# Editing a nanobody against a PadR family regulator

A tyrosine on one helix of the target, a PadR family transcriptional regulator from Acidobacteriota, lay among side chains from all three binding loops (CDRs) of the starting nanobody. Every structure and binding effect described here was predicted by computation, not measured.

Target: MEPLSEAVLFILLSLAEQPRHGYSILKDVEEMSAGRVLLSTGTLYGALRRLLEDRWIERVKQQDTTRGKVAYRLTGSGLTRVQHEMERMKHITRLARVRVAAKEA

Starting nanobody: DVQLVESGGGLVQPGGSLRLSCAYSGSVSSIIFMDWYRQAPGKERELVAGIFRLSSNYADSTNYADSVKGRFTISRDSAKNTVYLQMNSLKPEDTAVYYCNAIVFLRGLDYEYWGQGTQVTVSS

Predicted starting complex, target first:
Amino acid sequence: MEPLSEAVLFILLSLAEQPRHGYSILKDVEEMSAGRVLLSTGTLYGALRRLLEDRWIERVKQQDTTRGKVAYRLTGSGLTRVQHEMERMKHITRLARVRVAAKEA
Amino acid sequence: DVQLVESGGGLVQPGGSLRLSCAYSGSVSSIIFMDWYRQAPGKERELVAGIFRLSSNYADSTNYADSVKGRFTISRDSAKNTVYLQMNSLKPEDTAVYYCNAIVFLRGLDYEYWGQGTQVTVSS
């Protein structure tokens, strides 16, 4: 399984906290990444489309109307994918600490 | 504000073809996604095909449900403000009401719009 891009990981983490509309995701990703990840509208919605296709996120409607506000929400499959990425990162971090500590000695 | 009007549905024999049209109007530059969905009797509405372009500088990106790949083609004619679904090699399981859907980014918010639907029936 290929690693998630940094942008995709932050998008999924933003939606793990709560459902959000597109603009809210942009702002939250910028904040979580301390300004390192700044998404254009095009990049955001391209990523959201792919995450919807993979069923890792889903749309949530505020009202049952023809013209209704939508937000995006992490699915159970999406959460599982994030958790898998977290375990990969934990492993890498553990190895890095061992190797860096050896160098400092 | 966006309005969507589907047309082109009808009765067709197995193996035949139809072209669905979705005419869109209103704040057309705010449309992010345009998709075709379908709903067969007793089943949930499912995505059939989607088309994505945020600006005229990008080539359209398209995606398809596995069940229609190679048979259906989504396209857009920006001069006519219309999205098409060309359906070839139709099968009885393609029988459904087909809906046009748009996601619009307007004034910082995301909005979803649906057309009224058009019936496609594939029957001997």

Numbering runs sequentially along each chain rather than following an antibody scheme. Each mutant was made from the best design so far and compared with it. Edited residues belong to the binder, and the residues they touched belong to the target.

## Leucine in place of Phe52, asparagine in place of Glu112

Phe52 in CDR2 packed against the target's Tyr45, Gly46 and Arg49. Glu112 in CDR3 touched Val70 and shared a backbone hydrogen bond with Gly68. The mutant ranked far lower and was dropped. It could not be placed reliably on the target, and neither edit could be singled out.

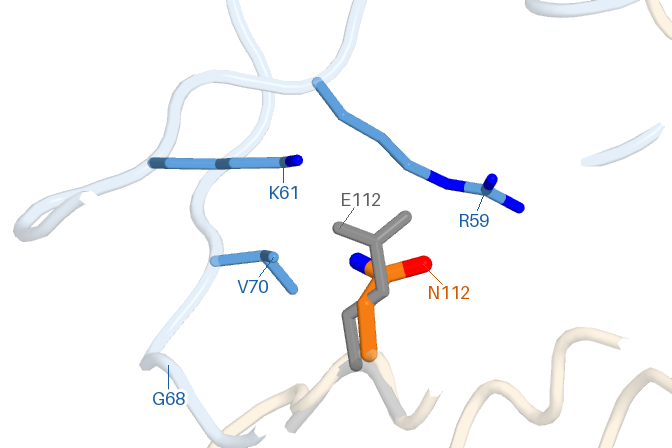
Asparagine in place of Glu112, laid onto the earlier pose near target Arg59, Lys61, Gly68 and Val70, with the old side chain gray, the new orange and the target blue. Dashes in these pictures mark polar contacts in a single prediction; the description keeps to bonds found in a majority of the models.

## Tyrosine in place of Glu112

This edit changed only the glutamate beside the target's Gly68 and Val70. A large loss was predicted, again without a dependable binding mode. The acid may have suited this arginine- and lysine-rich patch better than a neutral ring.

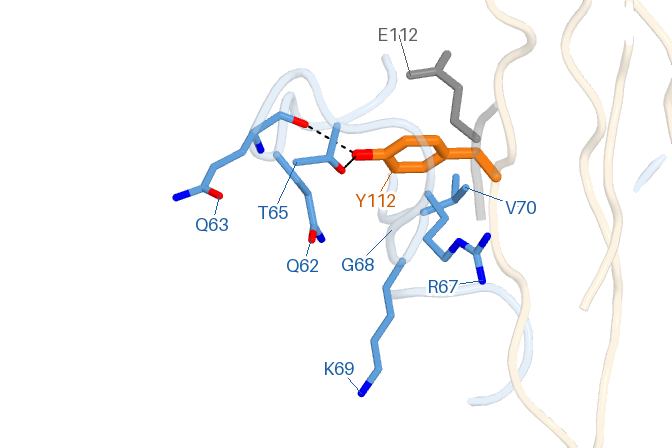
Tyrosine in place of Glu112, near target Arg67, Gly68, Lys69 and Val70.

## Asparagine in place of Phe52

Here the ring lying on the target's Tyr45, Gly46 and Arg49 was replaced alone. The edit was predicted to be deleterious, and the pose became uncertain. A small polar amide probably covered this helical surface poorly.

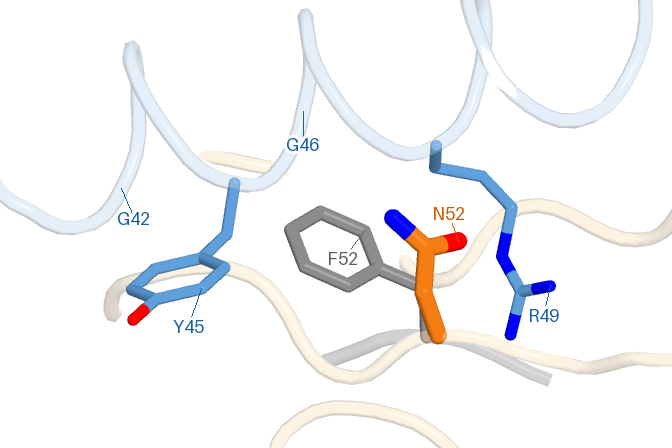
Asparagine in place of Phe52, near target Gly42, Tyr45, Gly46 and Arg49.

## Glycine in place of Leu109

Leu109 in CDR3 rested on the target's His21 and Lys69. The mutant ranked higher and became the best design so far. Glycine only grazed those residues, but its neighbors gained contacts: binder Phe105 with target Gly22, Asp110 with His21, and the Gly108 backbone with Lys69. Framework Tyr37 lost its hydrogen bond to target Arg59. Less bulk and a freer backbone probably let the loop settle closer.

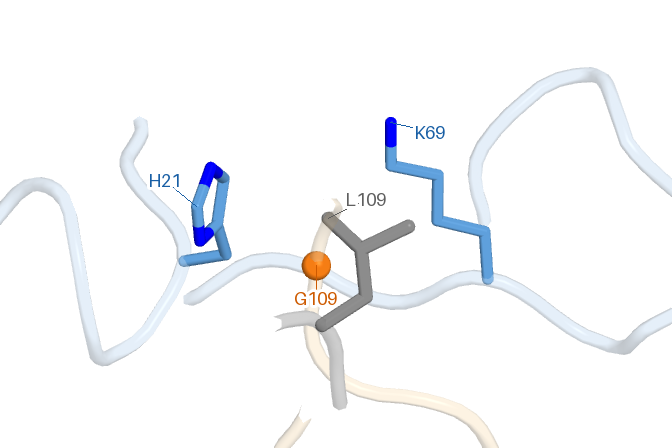
Glycine in place of Leu109, beside target His21 and Lys69.

## Valine in place of Ile32, isoleucine in place of Phe52

Ile32 in CDR1 touched the target's Tyr45, as did Phe52, which also covered Gly46 and Arg49. The pair gave a large predicted gain and was carried forward. Valine still met Tyr45, isoleucine packed only on Arg49, and binder Tyr37 regained its bond to Arg59. Smaller, beta-branched side chains may have fitted the helix better, although the credit could not be divided.

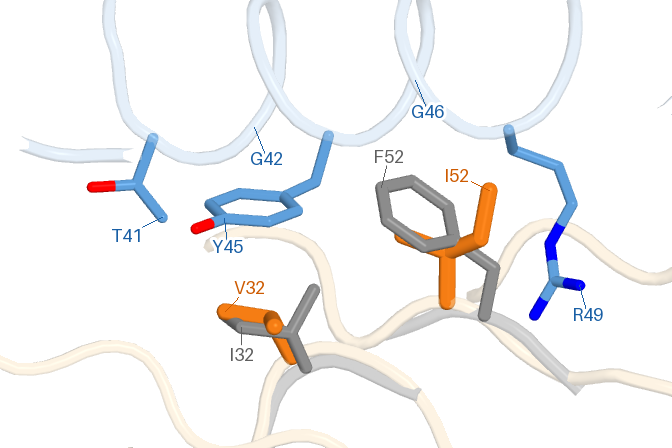
Valine in place of Ile32 and isoleucine in place of Phe52, near target Tyr45, Gly46 and Arg49.

## Methionine in place of Leu106, arginine in place of Tyr111

Within CDR3, Leu106 brushed the target's His21 and Tyr23, while Tyr111 lay against Lys69. This mutant ranked lower and was set aside. Methionine remained peripheral, and arginine kept the Lys69 contact while hydrogen-bonding to the Arg67 backbone. However, binder Phe105 left Gly22 and Asp110 left His21. Added positive charge may have been unwelcome beside a basic loop.

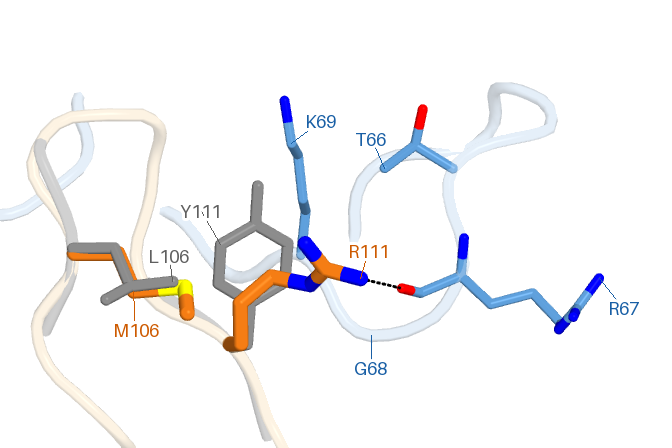
Methionine in place of Leu106 and arginine in place of Tyr111, with target Arg67, Gly68 and Lys69.

## Methionine in place of Arg53, threonine in place of Ser56

Neither CDR2 residue touched the target consistently. The edits were predicted to be beneficial together, and both were kept. The new side chains also stayed clear. Binder Phe105 reached target Thr41, while Tyr37 and Asn63 lost hydrogen bonds to target Arg59 and Glu53. These contacts did not readily explain the gain.

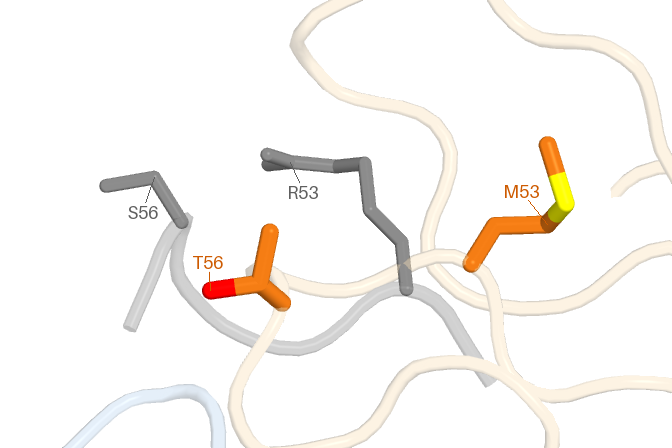
Methionine in place of Arg53 and threonine in place of Ser56, with no target residue close enough to draw.

## Isoleucine in place of Glu112

Glu112 now held the target only through its backbone bond to Gly68. A predicted loss followed, and glutamate stayed. Isoleucine preserved that bond and packed on Gly68 and Val70, though binder Leu54 slipped off Gly42. As with the other replacements here, the missing negative charge may have mattered.

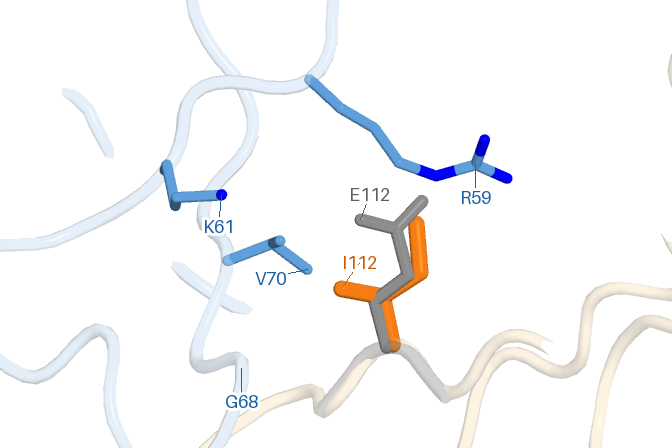
Isoleucine in place of Glu112, near target Arg59, Lys61, Gly68 and Val70.

## Tryptophan in place of Phe33, isoleucine in place of Leu106

Phe33 in CDR1 packed on the target's Tyr45 and Arg49, whereas Leu106 skimmed His21 and Tyr23. The mutant ranked far lower and was discarded. Tryptophan additionally reached Leu48, Leu52 and Tyr72, isoleucine grazed Arg67, and binder Phe105 lost Leu26. The larger ring may have displaced the binder, but it was not tested alone.

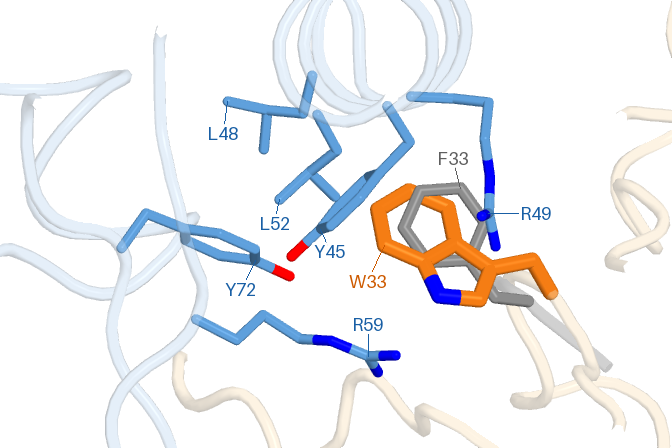
Tryptophan in place of Phe33, among target Tyr45, Leu48, Arg49, Leu52 and Tyr72.

## Isoleucine in place of Leu106, arginine in place of Tyr111

Leu106 lay at the edge of the interface, and Tyr111 packed on the target's Arg67 and Lys69. The predicted loss was large, so neither edit was retained. Isoleucine made no lasting contact, and arginine touched only Lys69. Binder Phe105 lost packing on Gly22, and Asp110 on His21 and Tyr72. Charge repulsion or branching at position 106 could have unsettled the loop.

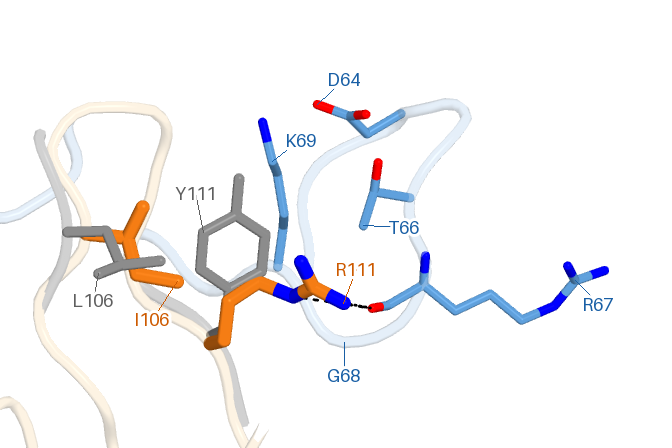
Isoleucine in place of Leu106 and arginine in place of Tyr111, with target Arg67, Gly68 and Lys69.

## Glycine in place of Ile103, serine in place of Gly108

In CDR3, Ile103 leaned on the target's Arg59, and the Gly108 backbone bonded to Lys69. The combination was predicted to be strongly deleterious and was rejected. Serine kept the backbone bond, but glycine lost Arg59, and binder Asp110 let go of Tyr72. Removing the isoleucine may have left the loop unsupported, though serine could have contributed.

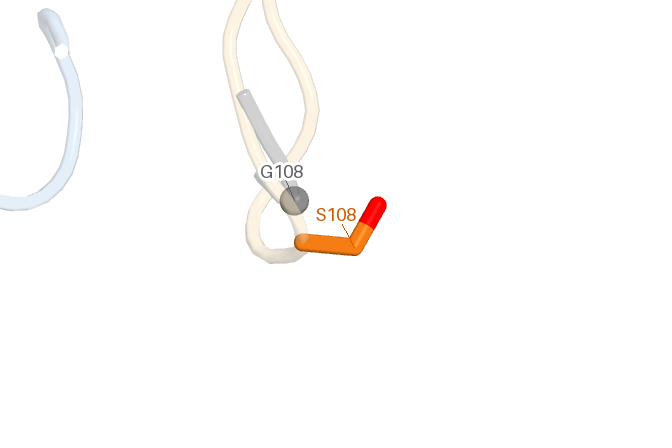
Serine in place of Gly108, with no target residue close enough to draw.

## Glycine in place of Arg107, leucine in place of Gly109

Arg107 in CDR3 packed on and hydrogen-bonded to the target's Tyr23, while Gly109 scarcely met His21 and Lys69. Ranking lower, this mutant went no further. The Tyr23 contact vanished and leucine returned to His21. Binder Asp110 lost His21, and the Gly108 backbone switched from Lys69 to His21. This was consistent with leucine crowding the turn, although losing arginine may also have hurt.

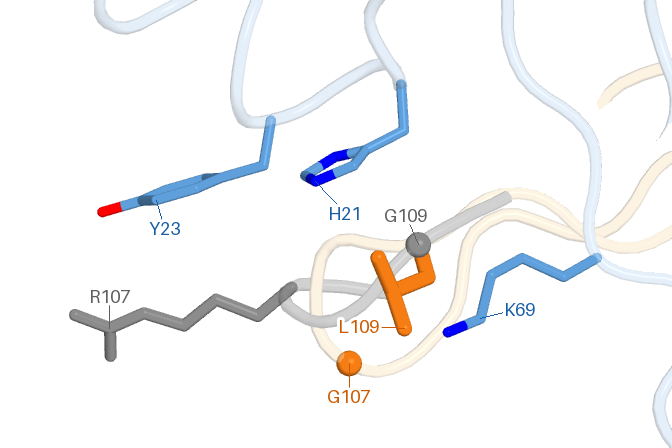
Glycine in place of Arg107 and leucine in place of Gly109, near target His21, Tyr23 and Lys69.

## Phenylalanine in place of Arg107, valine in place of Asp110

Arg107 engaged the target's Tyr23. Asp110 hydrogen-bonded to Tyr45, Tyr72 and the backbones of Gly22 and Val70, and packed on His21 and Tyr72. The mutant ranked far below the best design so far and yielded no trustworthy pose. Valine cannot accept side-chain hydrogen bonds, making it the likelier cause, though not an isolated one.

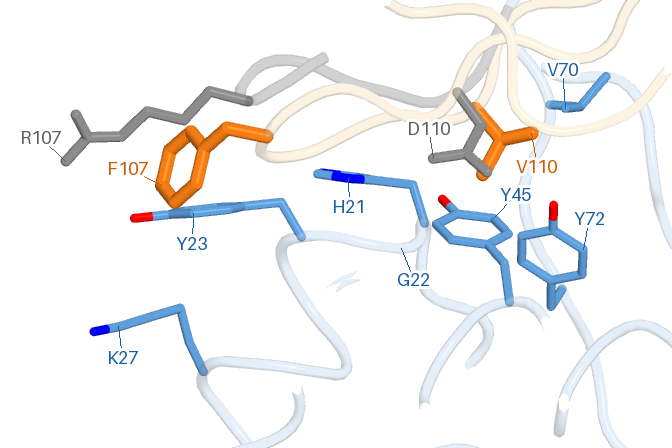
Phenylalanine in place of Arg107 and valine in place of Asp110, laid onto the earlier pose near target Gly22, Tyr23, Tyr45 and Tyr72.

## Histidine in place of Arg107

This edit altered only the arginine bonded to the target's Tyr23. It was predicted to be neutral, and arginine remained. Histidine packed on Tyr23 without the hydrogen bond, while binder Asn63 regained its bond to Glu53. Packing on the ring may have been sufficient.

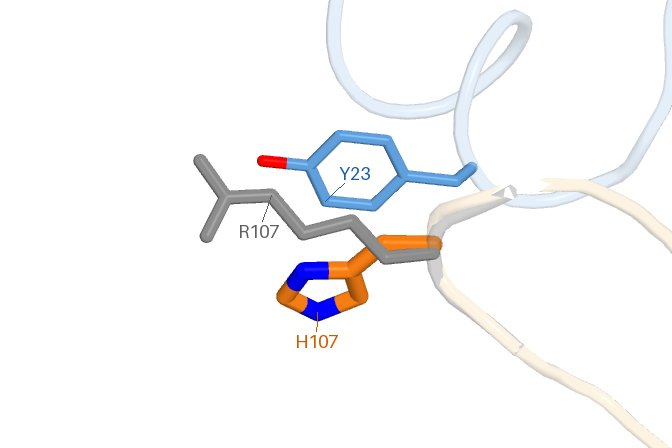
Histidine in place of Arg107, beside target Tyr23.

## Alanine in place of Leu106

Leu106 made only glancing contact with the target's His21 and Tyr23. The ranking was essentially unchanged, so leucine stayed. Alanine grazed the same residues, suggesting that the longer side chain contributed little.

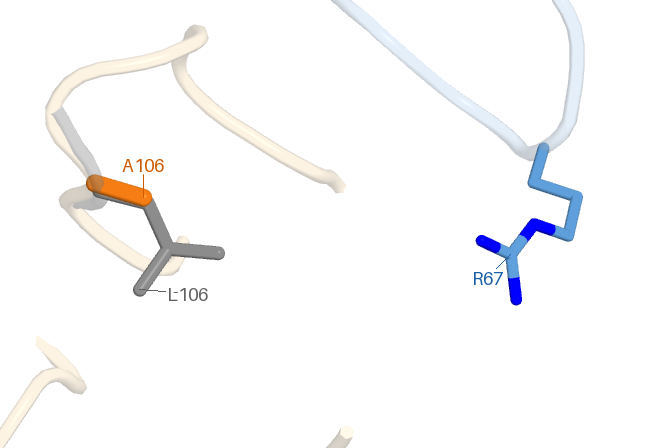
Alanine in place of Leu106, with target Arg67.

## Asparagine in place of Tyr58

Tyr58 in CDR2 had no persistent partner on the target. Neither gain nor loss was predicted, and the edit was not adopted. Asparagine also stayed out of contact, which probably explained the tolerance.

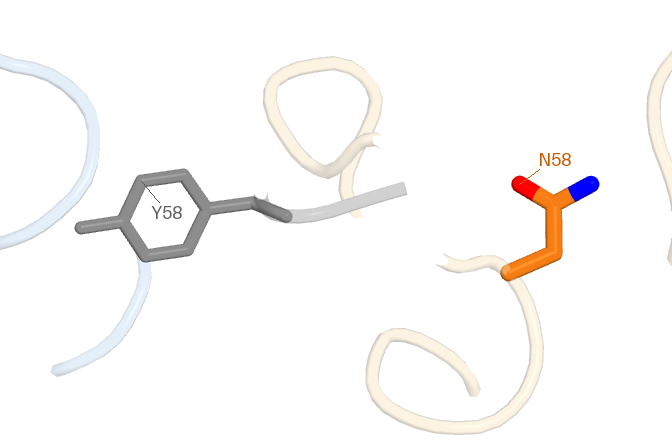
Asparagine in place of Tyr58, with the old binder laid onto the new pose and no target residue close enough to draw.

## Glutamine in place of Ile103, glutamate in place of Arg107

Ile103 packed on the target's Arg59, and Arg107 bonded to Tyr23. The mutant ranked lower and was not kept. Glutamine hydrogen-bonded to Arg59 and Tyr72, glutamate only packed on Tyr23, and binder Asp110 lost its packing on Tyr72. The new polar bonds may not have repaid the lost hydrophobic contact, but the edits were not separated.

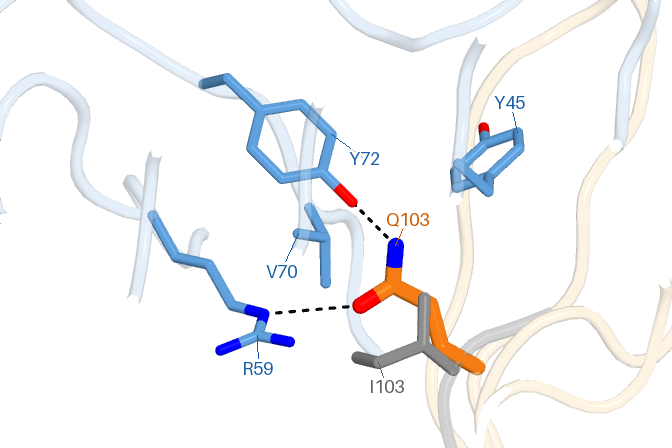
Glutamine in place of Ile103, near target Tyr45, Arg59, Val70 and Tyr72.

## What the predictions favor

The best design overall carried Val32, Ile52, Met53, Thr56 and Gly109. It ranked far higher than the start, with a confidently modelled interface.

Final nanobody: DVQLVESGGGLVQPGGSLRLSCAYSGSVSSIVFMDWYRQAPGKERELVAGIIMLSTNYADSTNYADSVKGRFTISRDSAKNTVYLQMNSLKPEDTAVYYCNAIVFLRGGDYEYWGQGTQVTVSS

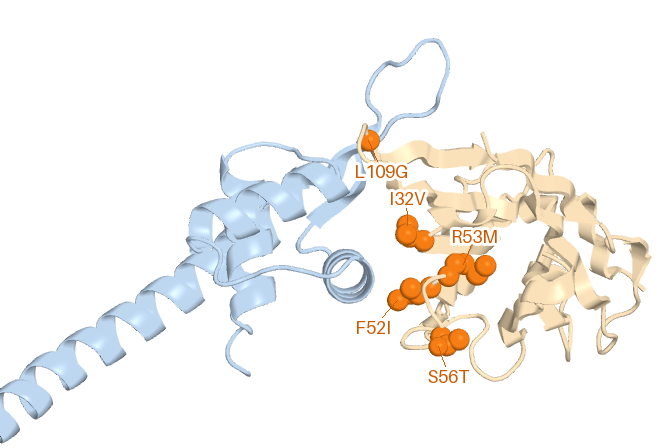
The final complex, with the target pale blue, the binder pale orange and the side chains that differ from the start as orange spheres.

The predictions favored hydrophobic cover of modest size on the target's helix: binder Val32, Phe33 and Phe105 around Tyr45, and Ile52 on Arg49, which also formed a salt bridge with binder Asp35. In CDR3, they favored hydrophobic Ile103 on target Arg59, a side chain at 107 able to pack on Tyr23, glycine at 109, and Asp110 bonded to Tyr45 and Tyr72. Aromatic Tyr111 and acidic Glu112 suited the target's basic loop.

Asparagine at binder position 52 and neutral replacements for Glu112 were disfavored on their own. Tryptophan at 33, glycine or glutamine at 103, valine at 110 and arginine at 111 were suspect on the evidence of paired edits. Extra contacts did not ensure a predicted gain, especially when the existing CDR3 contacts loosened.